# Designing a nanobody against a nematode BACK domain protein

The target was a nematode BPM/SPOP BACK domain-containing protein, possibly just one domain of it: MCEQALCLNLTNENACETLILADLHSAEQLKHQAIDYINVHANEIMESDGWGCLVRDHPPLLAEVFRALATQQTPPIIMSHPPRKRLKHL

The starting binder was a nanobody (VHH) of 121 residues: EVQLVESGGGLVQPGGSLRLSCAASGRTFSTYAMGWFRQAPGKGRELVASISSSGDRSYYPDSVEGRFTISRDNAKRMVYLQMNSLRAEDTAVYYCAALELRPTYISYPYWGQGTQVTVSS

In silico complex, binder last:
Amino acid sequence: MCEQALCLNLTNENACETLILADLHSAEQLKHQAIDYINVHANEIMESDGWGCLVRDHPPLLAEVFRALATQQTPPIIMSHPPRKRLKHL
Amino acid sequence: EVQLVESGGGLVQPGGSLRLSCAASGRTFSTYAMGWFRQAPGKGRELVASISSSGDRSYYPDSVEGRFTISRDNAKRMVYLQMNSLRAEDTAVYYCAALELRPTYISYPYWGQGTQVTVSS
């Protein structure tokens, strides 16, 4: 073994690619970490090349990112369950 | 431990094609996802393709999408990179790598020694 290991921590530049790779490998913990990272840094990440790739080539993953974001914007009660039967009043 | 050996590099003209091979030896090749990286002089390593352990899913960055194809043969312990429509900017040393998933990052603990690809007239 002569090779030095490469470790790719999450950054604004690699977050979307990391999400795609985590999903490809069924790495659920990393996938959730990447989704959370993207949603925390969404303003910067939506301008990245990786976001473009996510939107064009991985729509189901984009839907997961959006679903996670929408859940975060639901009023938190340390929400274990978003309201499923929320009455429509709008 | 996995040992990886790349082959198939060489000199090719722009617009040409080249097929790289990665032979794996050692333990559980079929349990690893695999990737190809490249490194041009004075630059960092760039992922150009990744393939799932079963071979059913692949990823490419925009710079090579549509031109490069990764594949694997788990029975032969081989990973391949078919490179078409080559350009001068594809000139680099190409590395095969295995990856391990960590809770907060991706690790590539096993690498080959690399094979040179030169695209020049």

Residues are numbered sequentially along each chain, without an antibody numbering scheme. Every structure and every effect on binding here came from a computer prediction, and none was measured.

The site combined a short target strand, L6 to L8, with a largely helical surface running from E17 to Q33. The nanobody's CDR3 loop formed backbone hydrogen bonds with the strand and lay across target residues including L21, H25, A27 and L30. Its CDR2 loop met the target's acidic E17 and D23, and framework residues added further contacts. Each design below was made from the best design so far and compared with it.

## 1. L101Y

Changing the binder's L101, in CDR3, to tyrosine put the design behind in the prediction. Leucine had rested against target H25 and A27. With the larger, more polar tyrosine, the nanobody could not be placed reliably, so there were no trustworthy new contacts to examine. The starting design was retained.

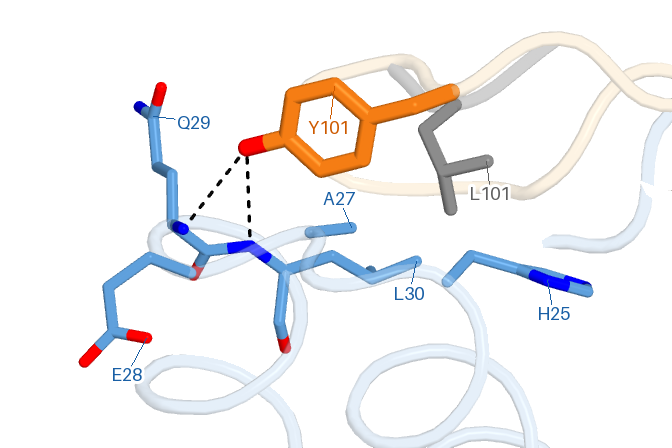
L101Y, with the old side chain in gray, the new one in orange, and target H25, A27, E28, Q29 and L30 in blue. Here and below, any dashes link polar atoms that lie close in one sampled model; some don't hold up in repeat predictions, and the text doesn't count them.

## 2. L101F

Phenylalanine at the same position came out ahead. It preserved leucine's contacts with target H25 and A27 and also reached L21 and A22, while binder Y59 picked up target L24. A flat, nonpolar ring probably filled this patch more completely than leucine had. L101F was carried forward.

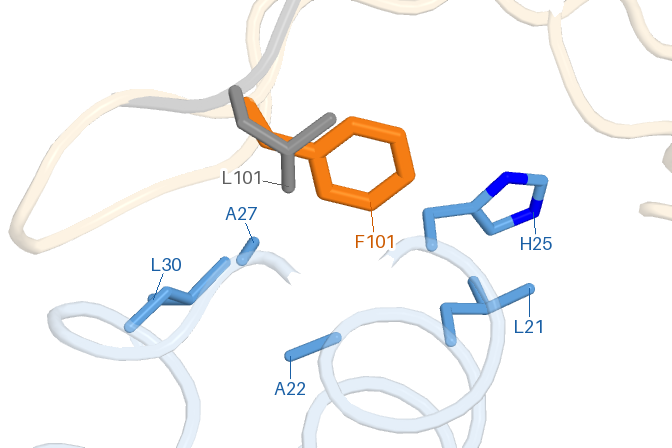
L101F among target L21, A22, H25, A27 and L30.

## 3. S58T

In CDR2, S58T left the prediction about where it had been. Serine only grazed target L24, and threonine did likewise despite its extra methyl group. The position seemed too peripheral for that addition to matter, and serine stayed.

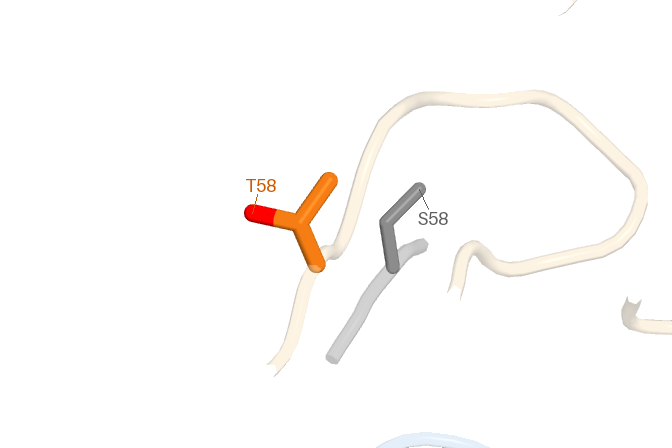
S58T, with no target residue near enough to be drawn.

## 4. P109D

The CDR3 mutation P109D was expected to hurt binding. Proline had made no consistent contact with the target, yet with aspartate the binding arrangement became uncertain. Proline restricts the backbone and may have helped shape the loop, though the new negative charge could also have been responsible. The mutation was dropped.

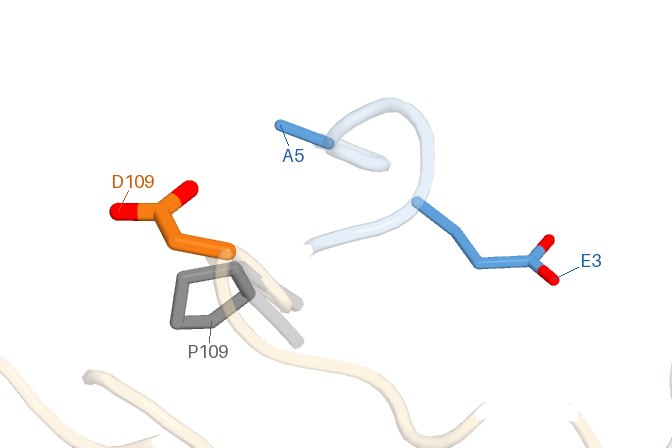
P109D with target E3 and A5.

## 5. T104N

Asparagine in place of CDR3's T104 made no appreciable difference to predicted binding. Threonine had sat against target Q33, whereas asparagine only brushed L30 and Q33. Loosening that contact apparently cost little, but nothing was gained, so threonine remained.

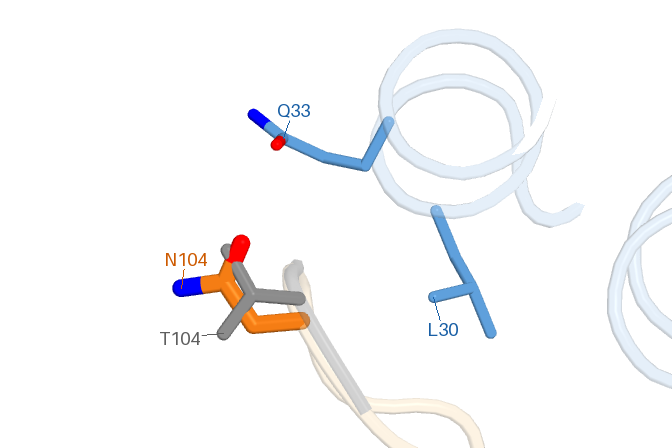
T104N beside target L30 and Q33.

## 6. L99I

With L99I, near the start of CDR3, the design came out ahead in the prediction. L99 had touched target H25 in the starting design, but by this stage neither it nor its replacement held a steady contact. Elsewhere, binder R57 lost its hydrogen bond to the backbone of target D23.

The contacts did not explain the gain. Isoleucine branches closer to the backbone than leucine, so it may have influenced the loop's shape. The best design so far now carried L99I and L101F.

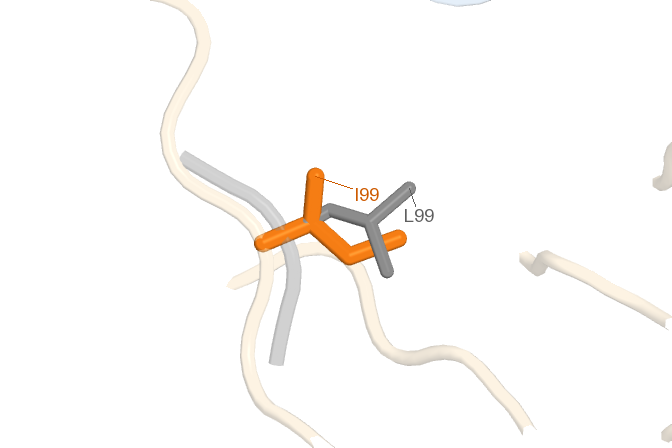
L99I, with no target residue within drawing range.

## 7. S52N

The CDR2 mutation S52N finished roughly level with the best design so far. Serine had lightly touched target H25, and the longer asparagine skimmed both L24 and H25 without its amide finding a hydrogen bond to the target. It was not adopted.

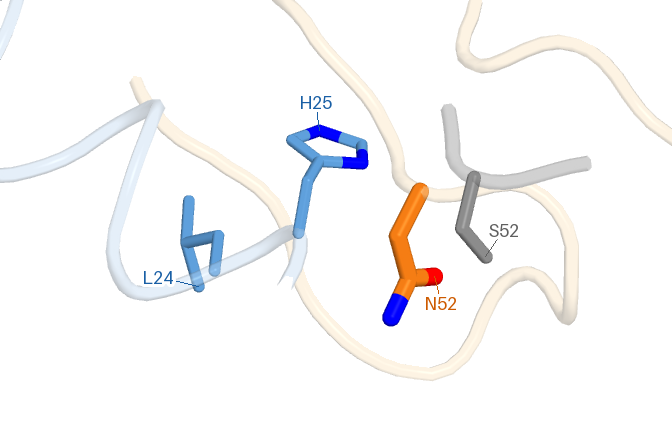
S52N near target L24 and H25.

## 8. P103L

Replacing P103 in CDR3 with leucine sent the design far behind in the prediction. Both residues lay against target Q29 and made a backbone hydrogen bond with target L30, so the contacts offered no explanation. One possibility is that proline's ring held the loop in a shape ready for binding, a restraint that leucine cannot supply. Proline was kept.

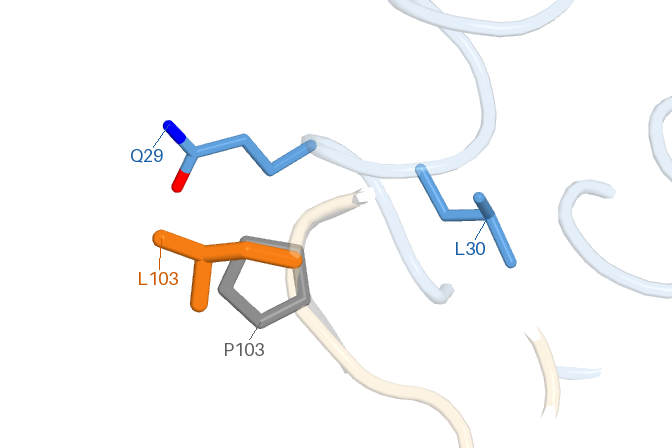
P103L alongside target Q29 and L30.

## 9. S107G

S107G, also in CDR3, was expected to hurt binding badly. Serine had made only glancing contact with target L6 and C7, but the glycine variant gave no dependable model of the complex.

This position sat between binder I106 and Y108, whose backbones bonded to the target strand. Glycine allows much more backbone freedom and may have unsettled that pairing. Serine stayed in place.

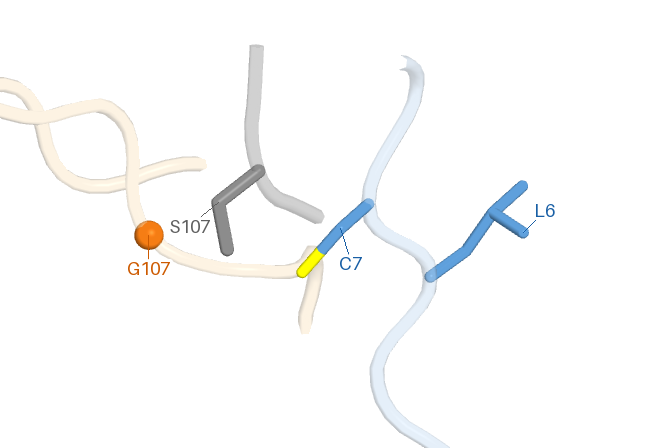
S107G laid onto the earlier design's pose, with target L6 and C7.

## 10. Y108M

Methionine at the neighboring CDR3 position, Y108, came out far behind. Tyrosine had covered target L6 and L8 while its backbone hydrogen-bonded to L6. After the mutation, the nanobody's placement was unclear. Methionine is hydrophobic too, but its narrow, flexible chain was probably a poor substitute for a broad ring against those leucines. The mutation was discarded.

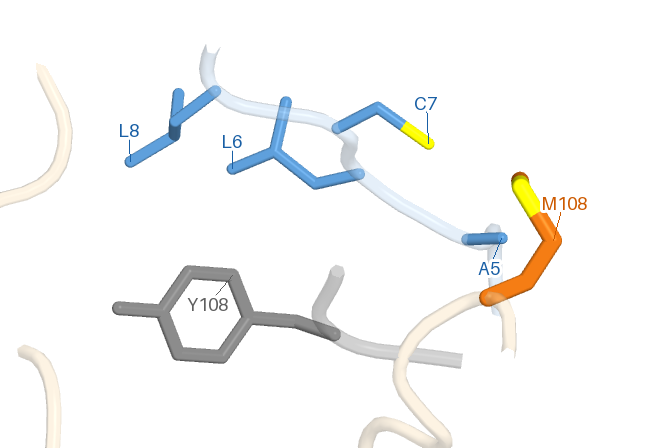
Y108M superimposed on the earlier design's pose, with target A5, L6, C7 and L8.

## 11. F101L

F101L restored the original CDR3 leucine, now alongside I99, and the design fell far behind in the prediction. Phenylalanine had contacted target L21, H25 and A27. Leucine held on to H25 and A27 and touched L30, but lost L21.

Elsewhere, binder L47 met target E17, binder Y59 met target C53, and binder E65 came close to the similarly charged target D57. Both the lost packing and that repulsion may have contributed. Phenylalanine remained.

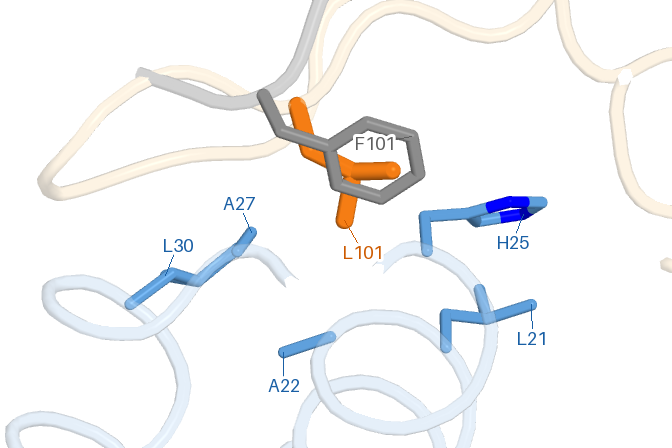
F101L surrounded by target L21, A22, H25, A27 and L30.

## 12. F101I

Isoleucine at binder position 101 was predicted to do considerable harm. Phenylalanine's contacts with target L21, H25 and A27 gave way to a complex too uncertain to interpret. Hydrophobicity alone seemed insufficient here, perhaps because a shorter, branched side chain lacks the ring's reach. The best design so far was unchanged.

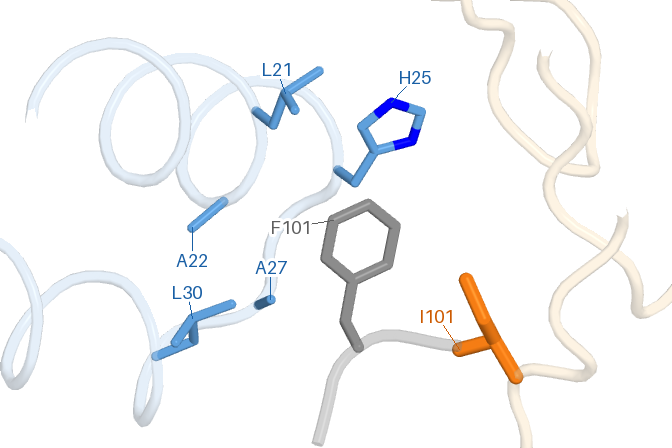
F101I placed on the earlier design's pose, with target L21, A22, H25, A27 and L30.

## 13. A33G

In CDR1, A33G was expected to help binding. Alanine by now only grazed target H25, as did glycine, so the visible gains lay elsewhere. Binder R57 regained a salt bridge with target D23 and a hydrogen bond to its backbone, and binder F101 added target L30.

Removing a methyl group may have given the surrounding loops room to settle against the target. A33G joined L99I and L101F in the best design so far.

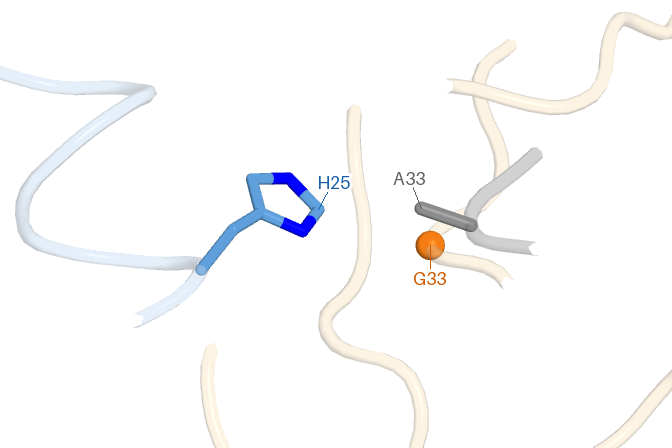
A33G next to target H25.

## 14. F101Y

Tyrosine was tried again at CDR3 position 101, this time replacing phenylalanine, and came out far behind. Phenylalanine had nestled among target L21, A22, H25, A27 and L30. Tyrosine gained a hydrogen bond to H25 and still contacted H25, A27 and L30, but let go of L21 and A22. Binder R57 also gained packing against target D23.

Accommodating the hydroxyl may have drawn the ring away from the nonpolar part of the patch, at a cost the new hydrogen bond could not repay. F101 was retained.

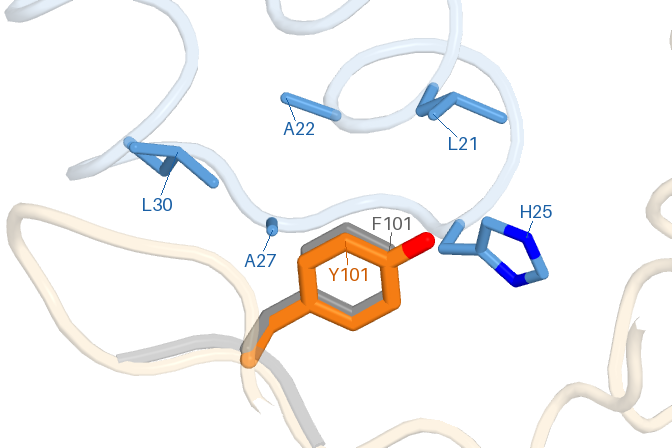
F101Y amid target L21, A22, H25, A27 and L30.

## 15. Y105F

Removing a CDR3 hydroxyl through Y105F left predicted binding essentially unchanged. Either ring lay against target C7 and N9, suggesting that the hydroxyl contributed little there. Tyrosine stayed.

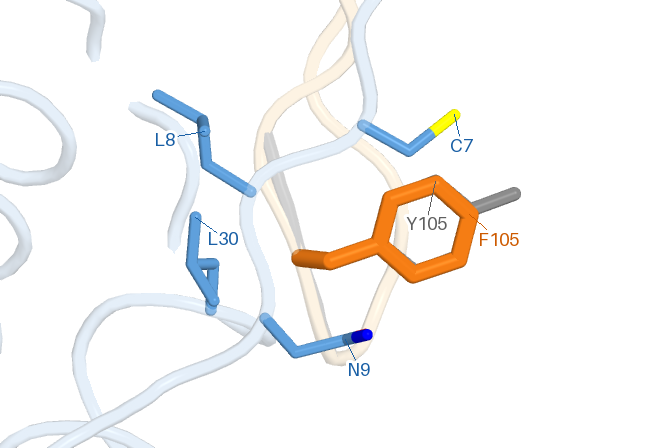
Y105F with target C7, L8, N9 and L30.

## 16. S50N

The design carrying S50N in CDR2 came out about even. Serine had hydrogen-bonded to target H25, and asparagine did the same while also leaning on target L21. Either polar side chain apparently served the histidine, and the added contact brought no clear benefit. The mutation was not carried forward.

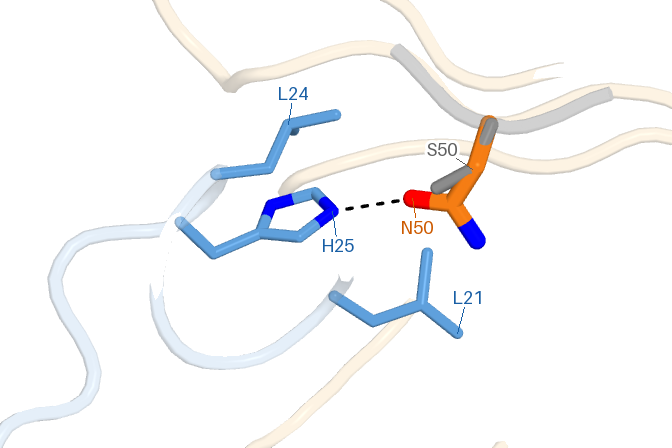
S50N beside target L21, L24 and H25.

## 17. F101G

Stripping away the CDR3 ring with F101G put the design far behind in the prediction. Of phenylalanine's contacts with target L21, A22, H25, A27 and L30, only a faint touch on H25 survived, and the nanobody shifted on the target.

Binder T104 lost target Q33, binder Y105 lost target N9, and binder I106 lost its backbone hydrogen bond with target L8. The ring therefore seemed to help anchor the rest of the loop, and it was kept.

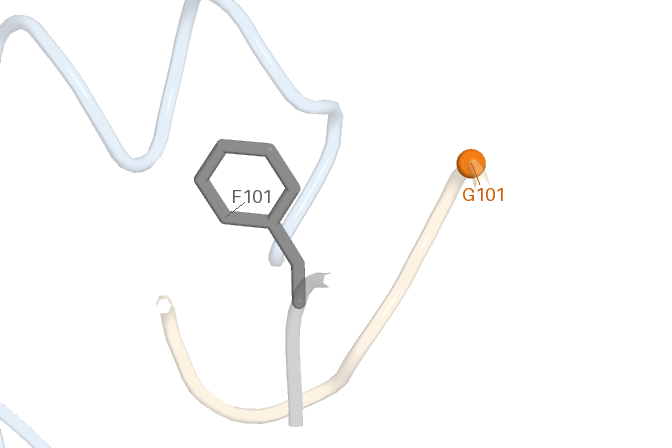
F101G, with the old binder laid onto the new pose and no target residue close enough to draw.

## The final design

The best design overall combined A33G, L99I and L101F: EVQLVESGGGLVQPGGSLRLSCAASGRTFSTYGMGWFRQAPGKGRELVASISSSGDRSYYPDSVEGRFTISRDNAKRMVYLQMNSLRAEDTAVYYCAAIEFRPTYISYPYWGQGTQVTVSS

It came out far ahead of the starting nanobody in the prediction, although confidence in its modelled interface was only moderate.

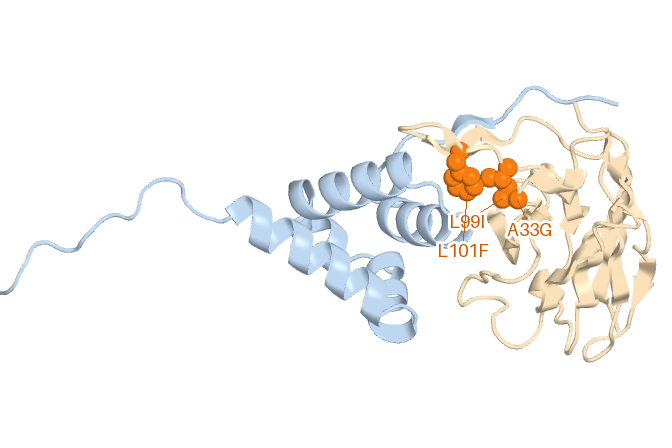
The whole final complex, with the target in pale blue, the binder in pale orange, and side chains that differ from the start as orange spheres.

## What this target wants from a binder

The predictions favored phenylalanine at binder position 101, set among target L21, A22, H25, A27 and L30. It was the only residue tried there that was seen to reach L21, and leucine, isoleucine, tyrosine and glycine all fared worse.

They also favored a CDR3 paired with the target strand through the backbones of binder I106 and Y108. The hydrophobic I106 side chain lay against target T18, L21 and L30, while the ring of Y108, much preferred to methionine, covered target L6 and L8.

Around this core, binder S50 hydrogen-bonded to target H25, binder Y59 to target E17, and binder R57 paired with target D23. In the framework, binder D62 formed a salt bridge with target R56, and binder L47 and W111 rested on target L21 and L6, respectively. Of these supporting positions only 50 was varied, and it accepted either serine or asparagine. Conservative mutations at binder positions 52, 58, 104 and 105 likewise mattered little.

Loop shape appeared to matter alongside direct contact. The predictions preferred glycine at binder position 33 and isoleucine at 99, although neither engaged the target much. They argued against leucine for P103, aspartate for P109 and glycine for S107, all of which could loosen CDR3, and most consistently against giving up the nonpolar ring at 101.